Scientist: The target is bacterial ribosome-binding factor A.

Its sequence is: MSRRSEKVGNTLQKALSEIIRLNFDFKVLVSVTEVDISPDLSQAKVYLSVMSDQEIKDSVRNELENNKSNIKNSISDFIKLRMIPELVFILDETIEKAERIQRLIDQANISSLQE

The starting minibinder is: HYNLTETQIIKATEAIMIELQKINPKLNKQHIVTLYRLVKAVVEGDRREAEKYFKRMTAGQSEEFRKELIKLIPKELGKYQ

A model of the two together, with the target as the first chain:
């Protein structure tokens, strides 16, 4: 990722975090974990961590997708970009997977000690 | 690329992590995140993502660690073919 893409991505992550906090009343914790901007700056993948079951995770992603035009308009209140990238919201479950993997590692270590 | 279920990807990641921890016992949860993403990218055949996460996973590690990771990925993923 170029330095410009990285700087824009970090700025968008902060802006999107604030926009979501101010404009949506989700009953669960929703975090923007990463914004990955294409090299030509035309698309931004917005990774979301939603601490809930799958049905609610899908509902949060869909609500943000359905409101992407309003979210893009709100970005201009935070940063000045010549072109605002197309937003794509993606559920990021990697932290939950890593916690599951850590538990499996811990369980294997306990079993080894008991032999 | 490989054909693994999500449960198998998690088990393969666990097995690789256990072996890598023998070389560097200070590996933490962030290394588990990076390894999971690497394994998933390899399973999906996404060379760009696999290269990204391989570089991230091996950053600051010994040559022994790097060589072991290269060996472990096909070994563990091959168990499910």
């Amino acid at each position: 990722m170029s330095r410009r893409s990285e700087k824009v991505g970090n700025t968008l992550q902060k802006a999107l975090s604030e926009i979501i906090r101010l404009n949506f009343d989700f009953k669960v914790l929703v975090s923007v974990t990463e914004v990955d901007i294409s090299p030509d700056l035309s698309q931004a993948k917005v990774y979301l961590s939603v601490m809930s079951d799958q049905e609610i995770k899908d509902s949060v992603r869909n609500e943000l997708e359905n409101n992407k035009s309003n979210i893009k308009n709100s970005i201009s209140d935070f940063i000045k970009l010549r072109m605002i990238p197309e937003l794509v919201f993606i559920l990021d479950e990697t932290i939950e997977k890593a916690e599951r993997i850590q538990r499996l590692i811990d369980q294997a270590n306990i079993s080894s000690l008991q032999e | 690329h490989y054909n693994l279920t999500e449960t198998q990807i998690i088990k393969a990641t666990e097995a690789i992590m256990i072996e890598l921890q023998k070389i560097n016992p200070k590996l933490n949860k962030q290394h588990i995140v990076t390894l999971y993403r690497l394994v998933k990218a390899v399973v999906e055949g996404d060379r760009r993502e696999a290269e990204k996460y391989f570089k991230r996973m091996t950053a600051g590690q010994s040559e022994e660690f790097r060589k072991e990771l290269i060996k472990l990925i096909p070994k563990e993923l091959g168990k499910y073919q």

Colleague: Every structure and binding outcome we discuss is a computed prediction, with nothing measured in an assay.

Scientist: The first trial is T13I. T13, in the binder's first helix, rests against the target's I101. Tell me if the edit compromises binding.

Colleague: No, predicted binding is about the same, so the starting design remains the current lead. Isoleucine still meets I101. Elsewhere, binder Y53 gains a hydrogen bond to target E34, while binder I10 loses contact with target R100 and binder Y36 with I101. These changes may offset each other.

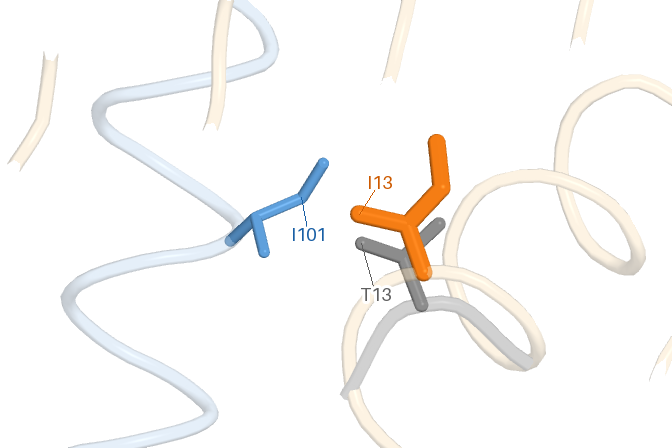
T13I beside target I101, with the old side chain in gray, the new one in orange and the target in blue. Each close-up shows one of several predicted models, with close polar atoms joined by dashes; the description keeps to bonds found in a majority of the models.

Scientist: Binder I10, in the same helix, lies against target R100 and I101. Would I10L make it bind any differently from the current lead?

Colleague: Yes, it is predicted to bind more weakly. The variant has no reliable placement on the target, so I can't describe new contacts. Leucine is the same size as isoleucine but branches differently, which suggests that shape matters here.

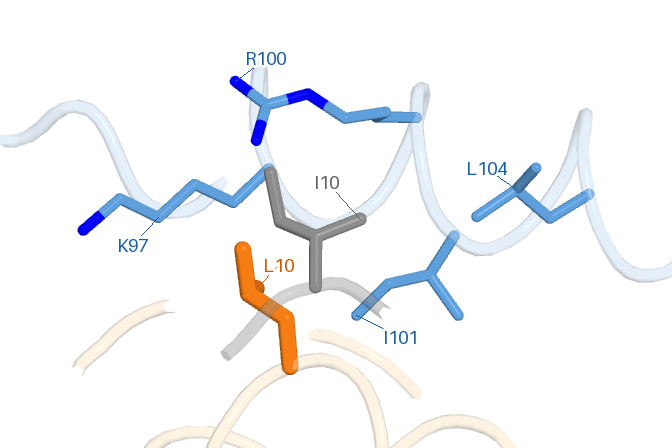
I10L with target K97, R100, I101 and L104.

Scientist: A turn along, binder E14 touches target L104. Is binding gained or reduced with E14I?

Colleague: Reduced, in the prediction, and the bound arrangement is uncertain. A hydrophobic neighbor doesn't always call for a hydrophobic partner. Glutamate may lay its carbon chain against L104 while keeping its charge in water, which isoleucine couldn't imitate.

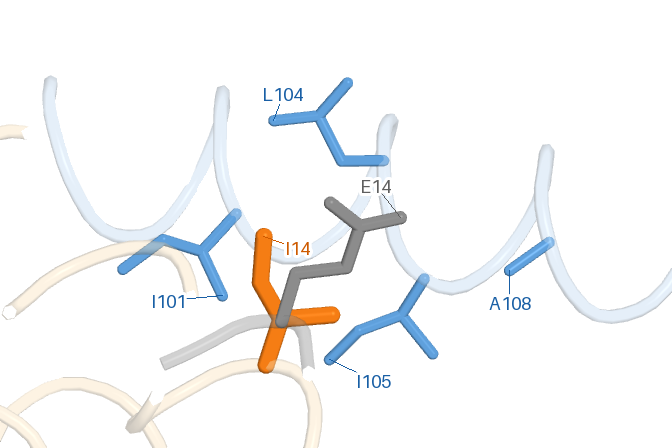
E14I with target I101, L104, I105 and A108.

Scientist: Binder I18, further down the first helix, contacts target I105. Tell me if I18Y compromises binding.

Colleague: Yes, predicted binding is weaker. There is no dependable model of the contacts, but tyrosine's long, polar-tipped ring may fit poorly where a compact hydrocarbon meets I105.

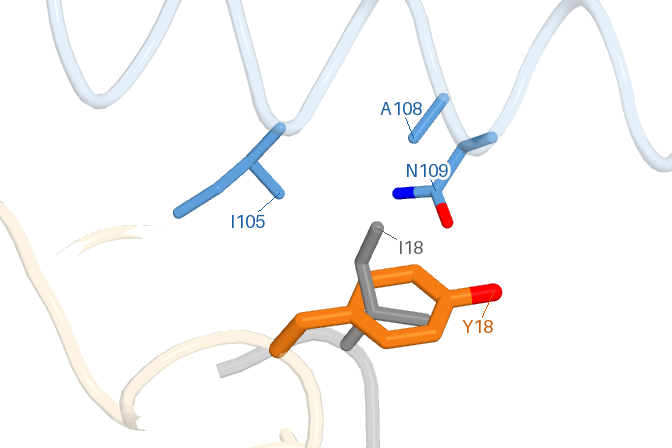
I18Y with target I105, A108 and N109.

Scientist: In the binder's second helix, Y36 lies across target T94, K97 and I101. Would Y36K change how it binds?

Colleague: Yes, it is expected to bind far more weakly, and no clear docking emerges. The ring probably provides a broad surface against successive turns of the target helix. Lysine is narrower and would also bring a positive charge near K97.

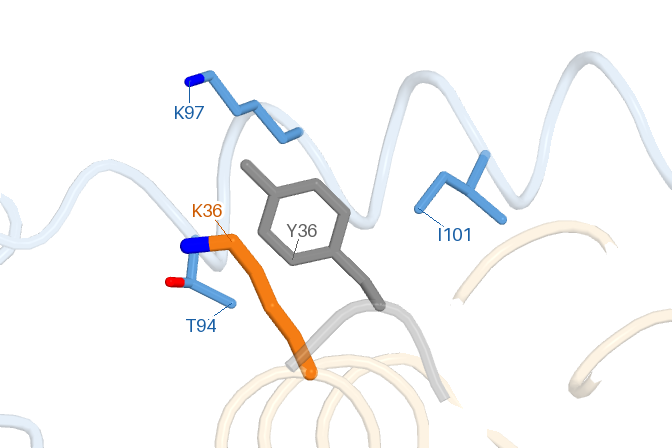
Y36K with target T94, K97 and I101.

Scientist: Binder Q21, late in the first helix, only grazes target I105. Is binding gained or reduced with Q21F?

Colleague: Predicted binding is reduced, and the complex can't be modelled with confidence. The faint original contact doesn't explain the loss, though a large nonpolar ring may be ill suited to this edge of the interface.

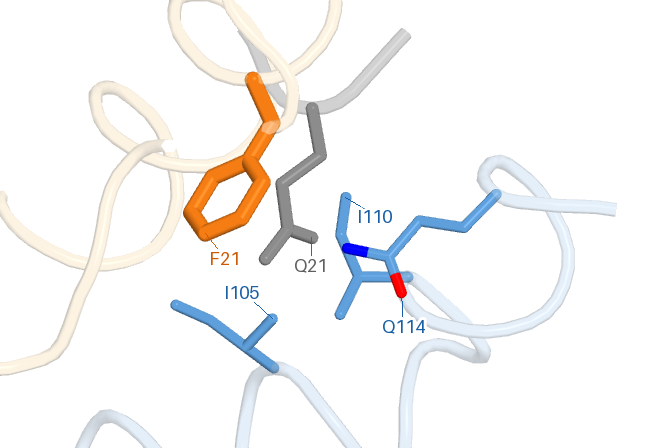
Q21F with target I105, I110 and Q114.

Scientist: Binder I32, in the second helix, nestles among target A98, I101 and Q102. Tell me if I32R compromises binding.

Colleague: Yes, the predicted loss is large. The variant's position on the target is unresolved, but the likely trouble is putting a long, charged side chain into a snug, mostly nonpolar site with no acid to pair with.

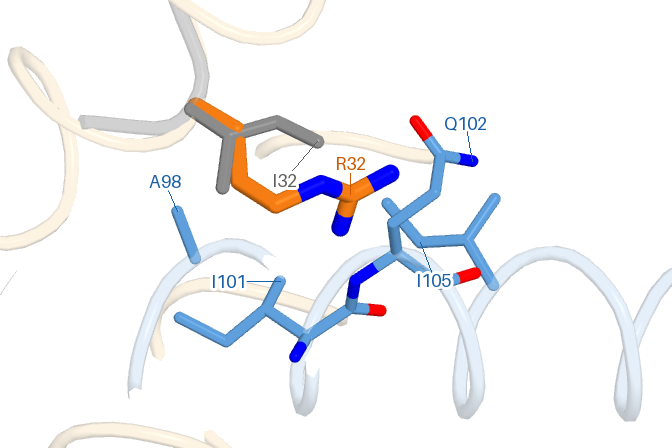
I32R laid onto the earlier design's pose, with target A98, I101, Q102 and I105.

Scientist: Binder K29, also in the second helix, leans on target E99 and forms a salt bridge with it. Would K29F bind any differently from the current lead?

Colleague: Yes, far more strongly by prediction, and K29F becomes the current lead. The ring contacts target I95, A98, E99 and Q102, and binder Y53 gains a hydrogen bond to target E34. Covering that stretch of helix is probably worth more than a salt bridge that competes with water.

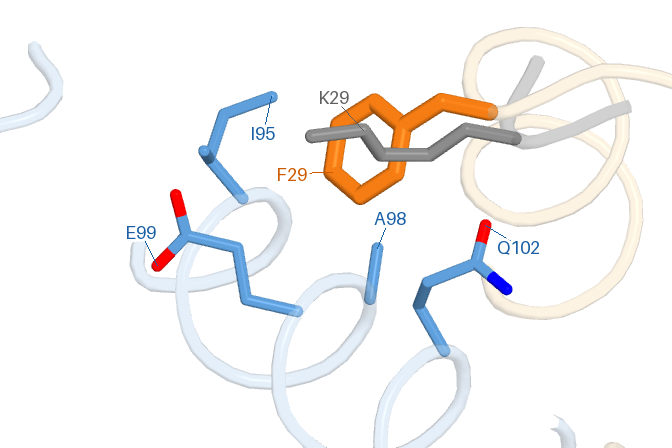
K29F with target I95, A98, E99 and Q102.

Scientist: In this lead, R37 of the binder's second helix touches target T94 and forms salt bridges with target E34 and D92. Is binding gained or reduced with R37K?

Colleague: Neither; computed binding is about the same, and R37 stays. Lysine keeps the E34 bridge and the T94 contact but lets go of D92, suggesting that the D92 bridge is dispensable here.

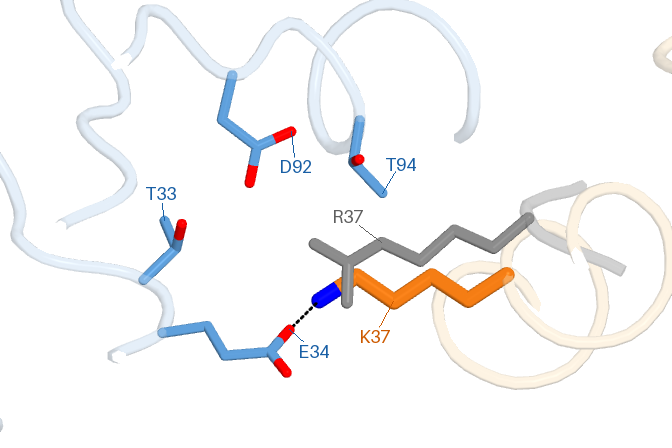
R37K with target T33, E34, D92 and T94.

Scientist: Back in the first helix, binder T13 still sits against target I101. Tell me if T13F compromises binding.

Colleague: Yes, predicted binding falls sharply, with no trustworthy bound structure. Since isoleucine is tolerated, size is a likelier cause than the loss of threonine's hydroxyl. There may be too little room beside I101 for a ring.

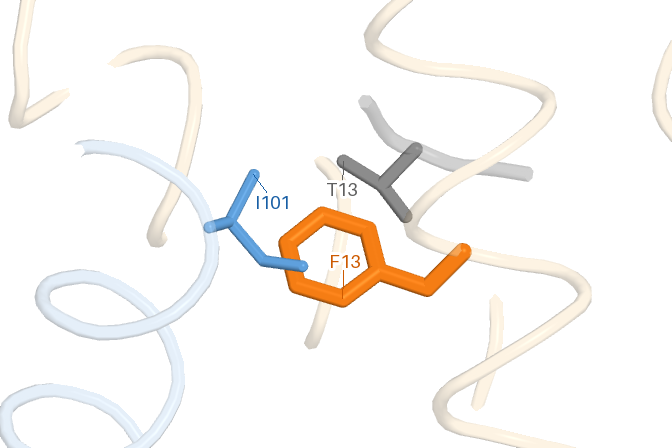
T13F with target I101.

Scientist: R48, in the binder's third helix, just brushes target M1. Would R48Q make any difference to binding?

Colleague: Essentially none is predicted, so R48 stays. Glutamine makes no lasting contact with the target, and the brush with M1 seems to contribute little.

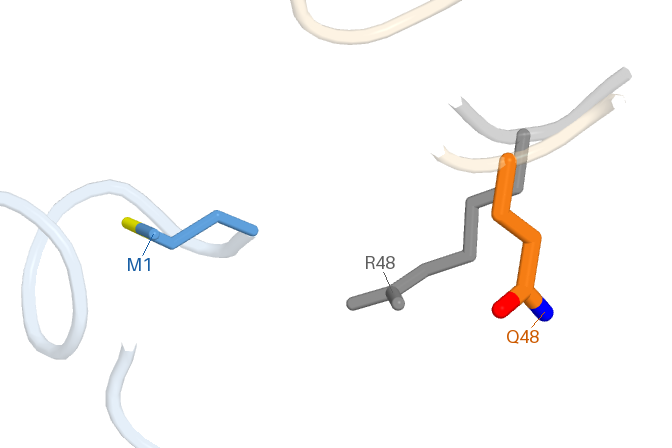
R48Q with target M1.

Scientist: Binder K75, in the fourth helix, has no consistent contact with the target. Is binding gained or reduced with K75E?

Colleague: Neither, as modelled, and the edit isn't kept. Glutamate doesn't engage the target either. Binder V33 picks up a contact with target T94, but the charge reversal itself is probably too remote to matter.

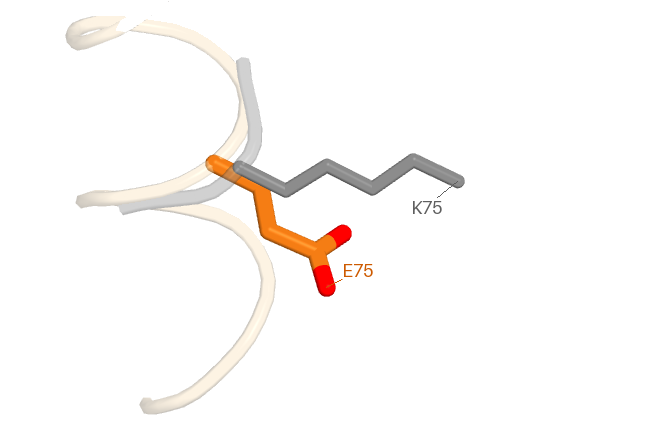
K75E, with no target residue close enough to be drawn.

Scientist: Binder Y53, in the third helix, has that hydrogen bond to target E34. Tell me if Y53H compromises binding.

Colleague: No, predicted binding is intact, and the current lead stays as it is. Histidine finds no stable partner on the target, and binder R37 loses its salt bridge to E34. Apparently neither link is essential in this design.

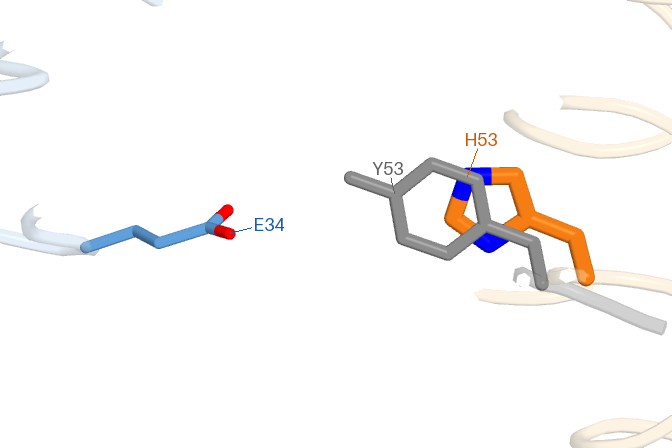
Y53H with target E34.

Scientist: In the same helix, binder E49 sits close to another acid, D36 on a target strand. Would E49L bind any differently from the current lead?

Colleague: Yes, it is predicted to bind more strongly, making K29F/E49L the current lead. Leucine hardly reaches D36, but binder R48 and K52 both gain salt bridges to it, and binder R37 settles against target E34. The benefit likely comes from removing a repulsion and freeing the neighboring positive charges to pair with the target.

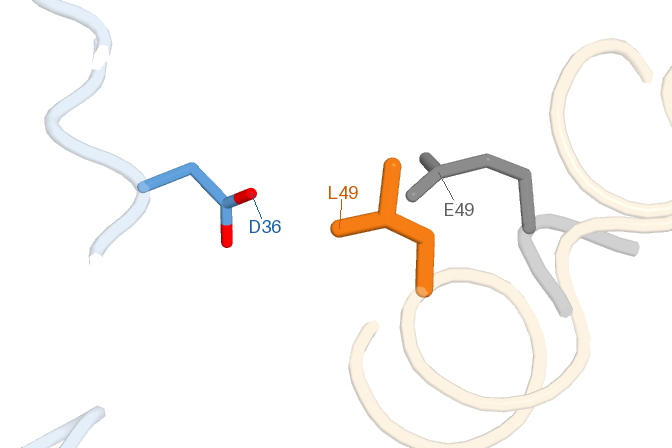
E49L with target D36.

Scientist: Binder R56, further along the third helix, forms salt bridges with the target's E6 and E34. Is binding gained or reduced with R56Q?

Colleague: Reduced, according to the prediction. Glutamate holds no steady contact, and binder R37 and Y53 no longer press against E34. A shorter, neutral side chain presumably can't secure those two acids, and the nearby contacts loosen as a result.

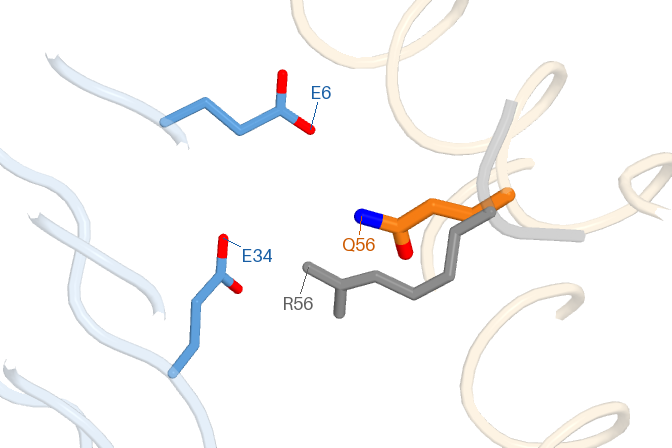
R56Q with target E6 and E34.

Scientist: Binder T7, early in the first helix, makes glancing contact with target R100. Tell me if T7D compromises binding.

Colleague: It doesn't; expected binding is about the same, and T7 stays. Aspartate does form a salt bridge with R100, but at the rim that attraction may only repay the cost of drawing both charges away from water.

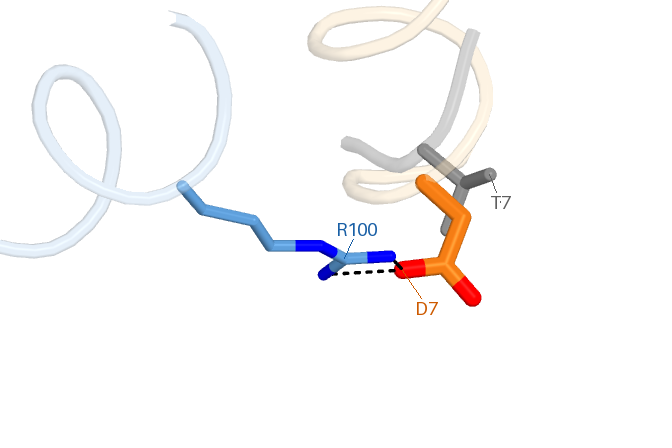
T7D with target R100.

Scientist: Binder K52, in the third helix, now pairs with target E34 and D36. Would K52M alter binding?

Colleague: Yes, modelled binding is weaker. Methionine has no persistent target contact, and binder R37 and Y53 again lose their packing against E34. It has much of lysine's reach without the charge, so the charge is probably what counts.

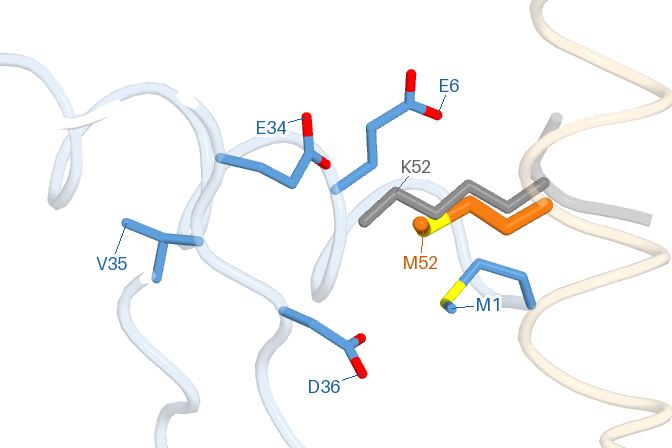
K52M with target M1, E6, E34, V35 and D36.

Scientist: Binder T13 continues to touch target I101 from the first helix. Is binding gained or reduced with T13I, this time on top of K29F/E49L?

Colleague: Gained, in the prediction, and the edit joins the current lead. Isoleucine keeps the I101 contact, binder R37 gains a hydrogen bond to target T94, and binder Y36 loses touch with I101. Isoleucine branches like threonine but is wholly nonpolar, which may suit I101 without phenylalanine's bulk. The contacts don't settle why it helps here and not in the starting design, though the other edits may seat the binder a little differently.

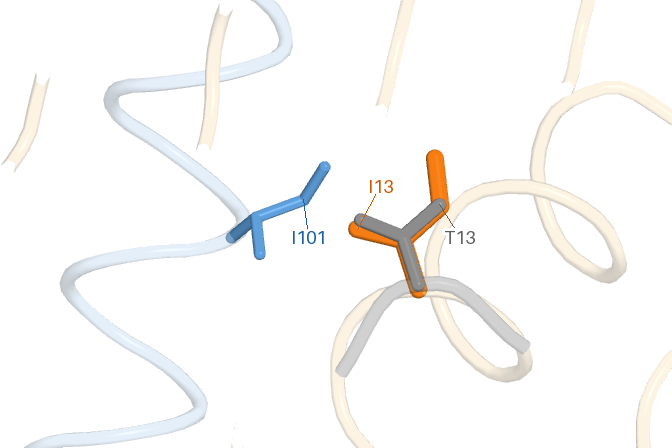
T13I with target I101.

Scientist: Binder R56 still links the third helix to target E6 and E34. Tell me if R56K compromises binding.

Colleague: Yes, predicted binding drops. Lysine keeps the salt bridge to E34 but loses the one to the target's E6. Together with R56Q, this suggests that charge alone isn't enough, and that arginine's longer reach and forked tip let it span both acids.

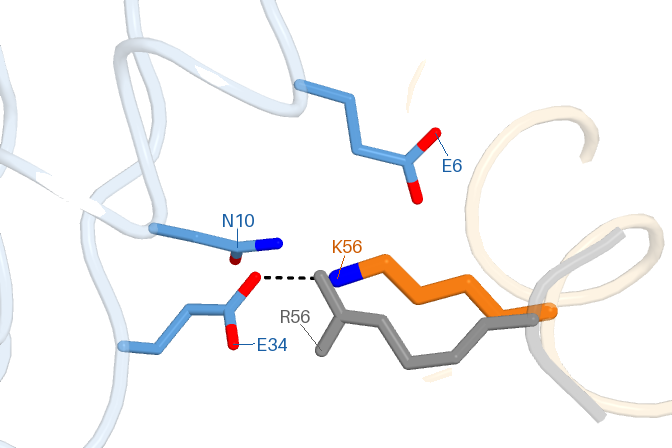
R56K with target E6, N10 and E34.

Scientist: Which design comes out best overall?

Colleague: T13I/K29F/E49L, which is predicted to bind far better than the start and has a confidently modelled interface.

Its sequence is: HYNLTETQIIKAIEAIMIELQKINPKLNFQHIVTLYRLVKAVVEGDRRLAEKYFKRMTAGQSEEFRKELIKLIPKELGKYQ

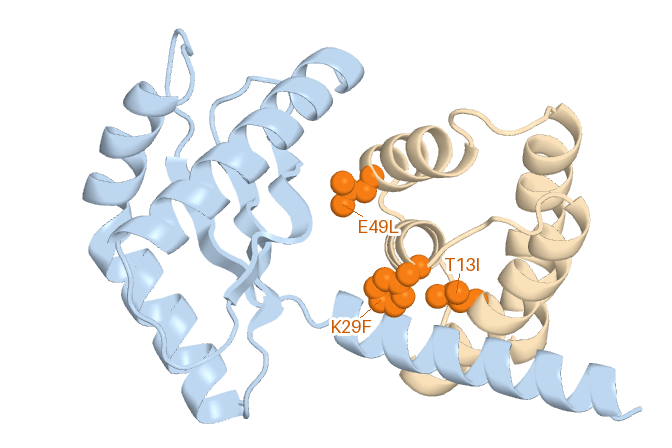
The whole final complex, with the target in pale blue, the binder in pale orange and the side chains of T13I/K29F/E49L as orange spheres.

Scientist: So what does this target want from a binder?

Colleague: The predictions favor well-fitted, largely nonpolar packing along the target helix from T94 to I105. On the binder, that means aromatic rings at 29 and 36 and isoleucines at 10 and 32, with M17 also touching the helix. Isoleucine at 13 helps once the other two edits are present.

They also favor positive charge facing the target's acidic E6, E34 and D36, particularly lysine at binder position 52 and arginine at 56, with an uncharged residue such as leucine replacing the acid at 49. Binder positions 7, 37, 48, 53 and 75 each tolerate the one substitution tried, though the trial at 48 comes before its bridge to target D36 forms.

The largest predicted penalties come from a positive charge at binder position 32 or 36 and a bulky ring at 13. The predictions also argue against removing the charge at 52 or 56, and against trading the binder's E14, I18 or Q21 for something greasier or bulkier simply because a hydrophobic target residue lies nearby.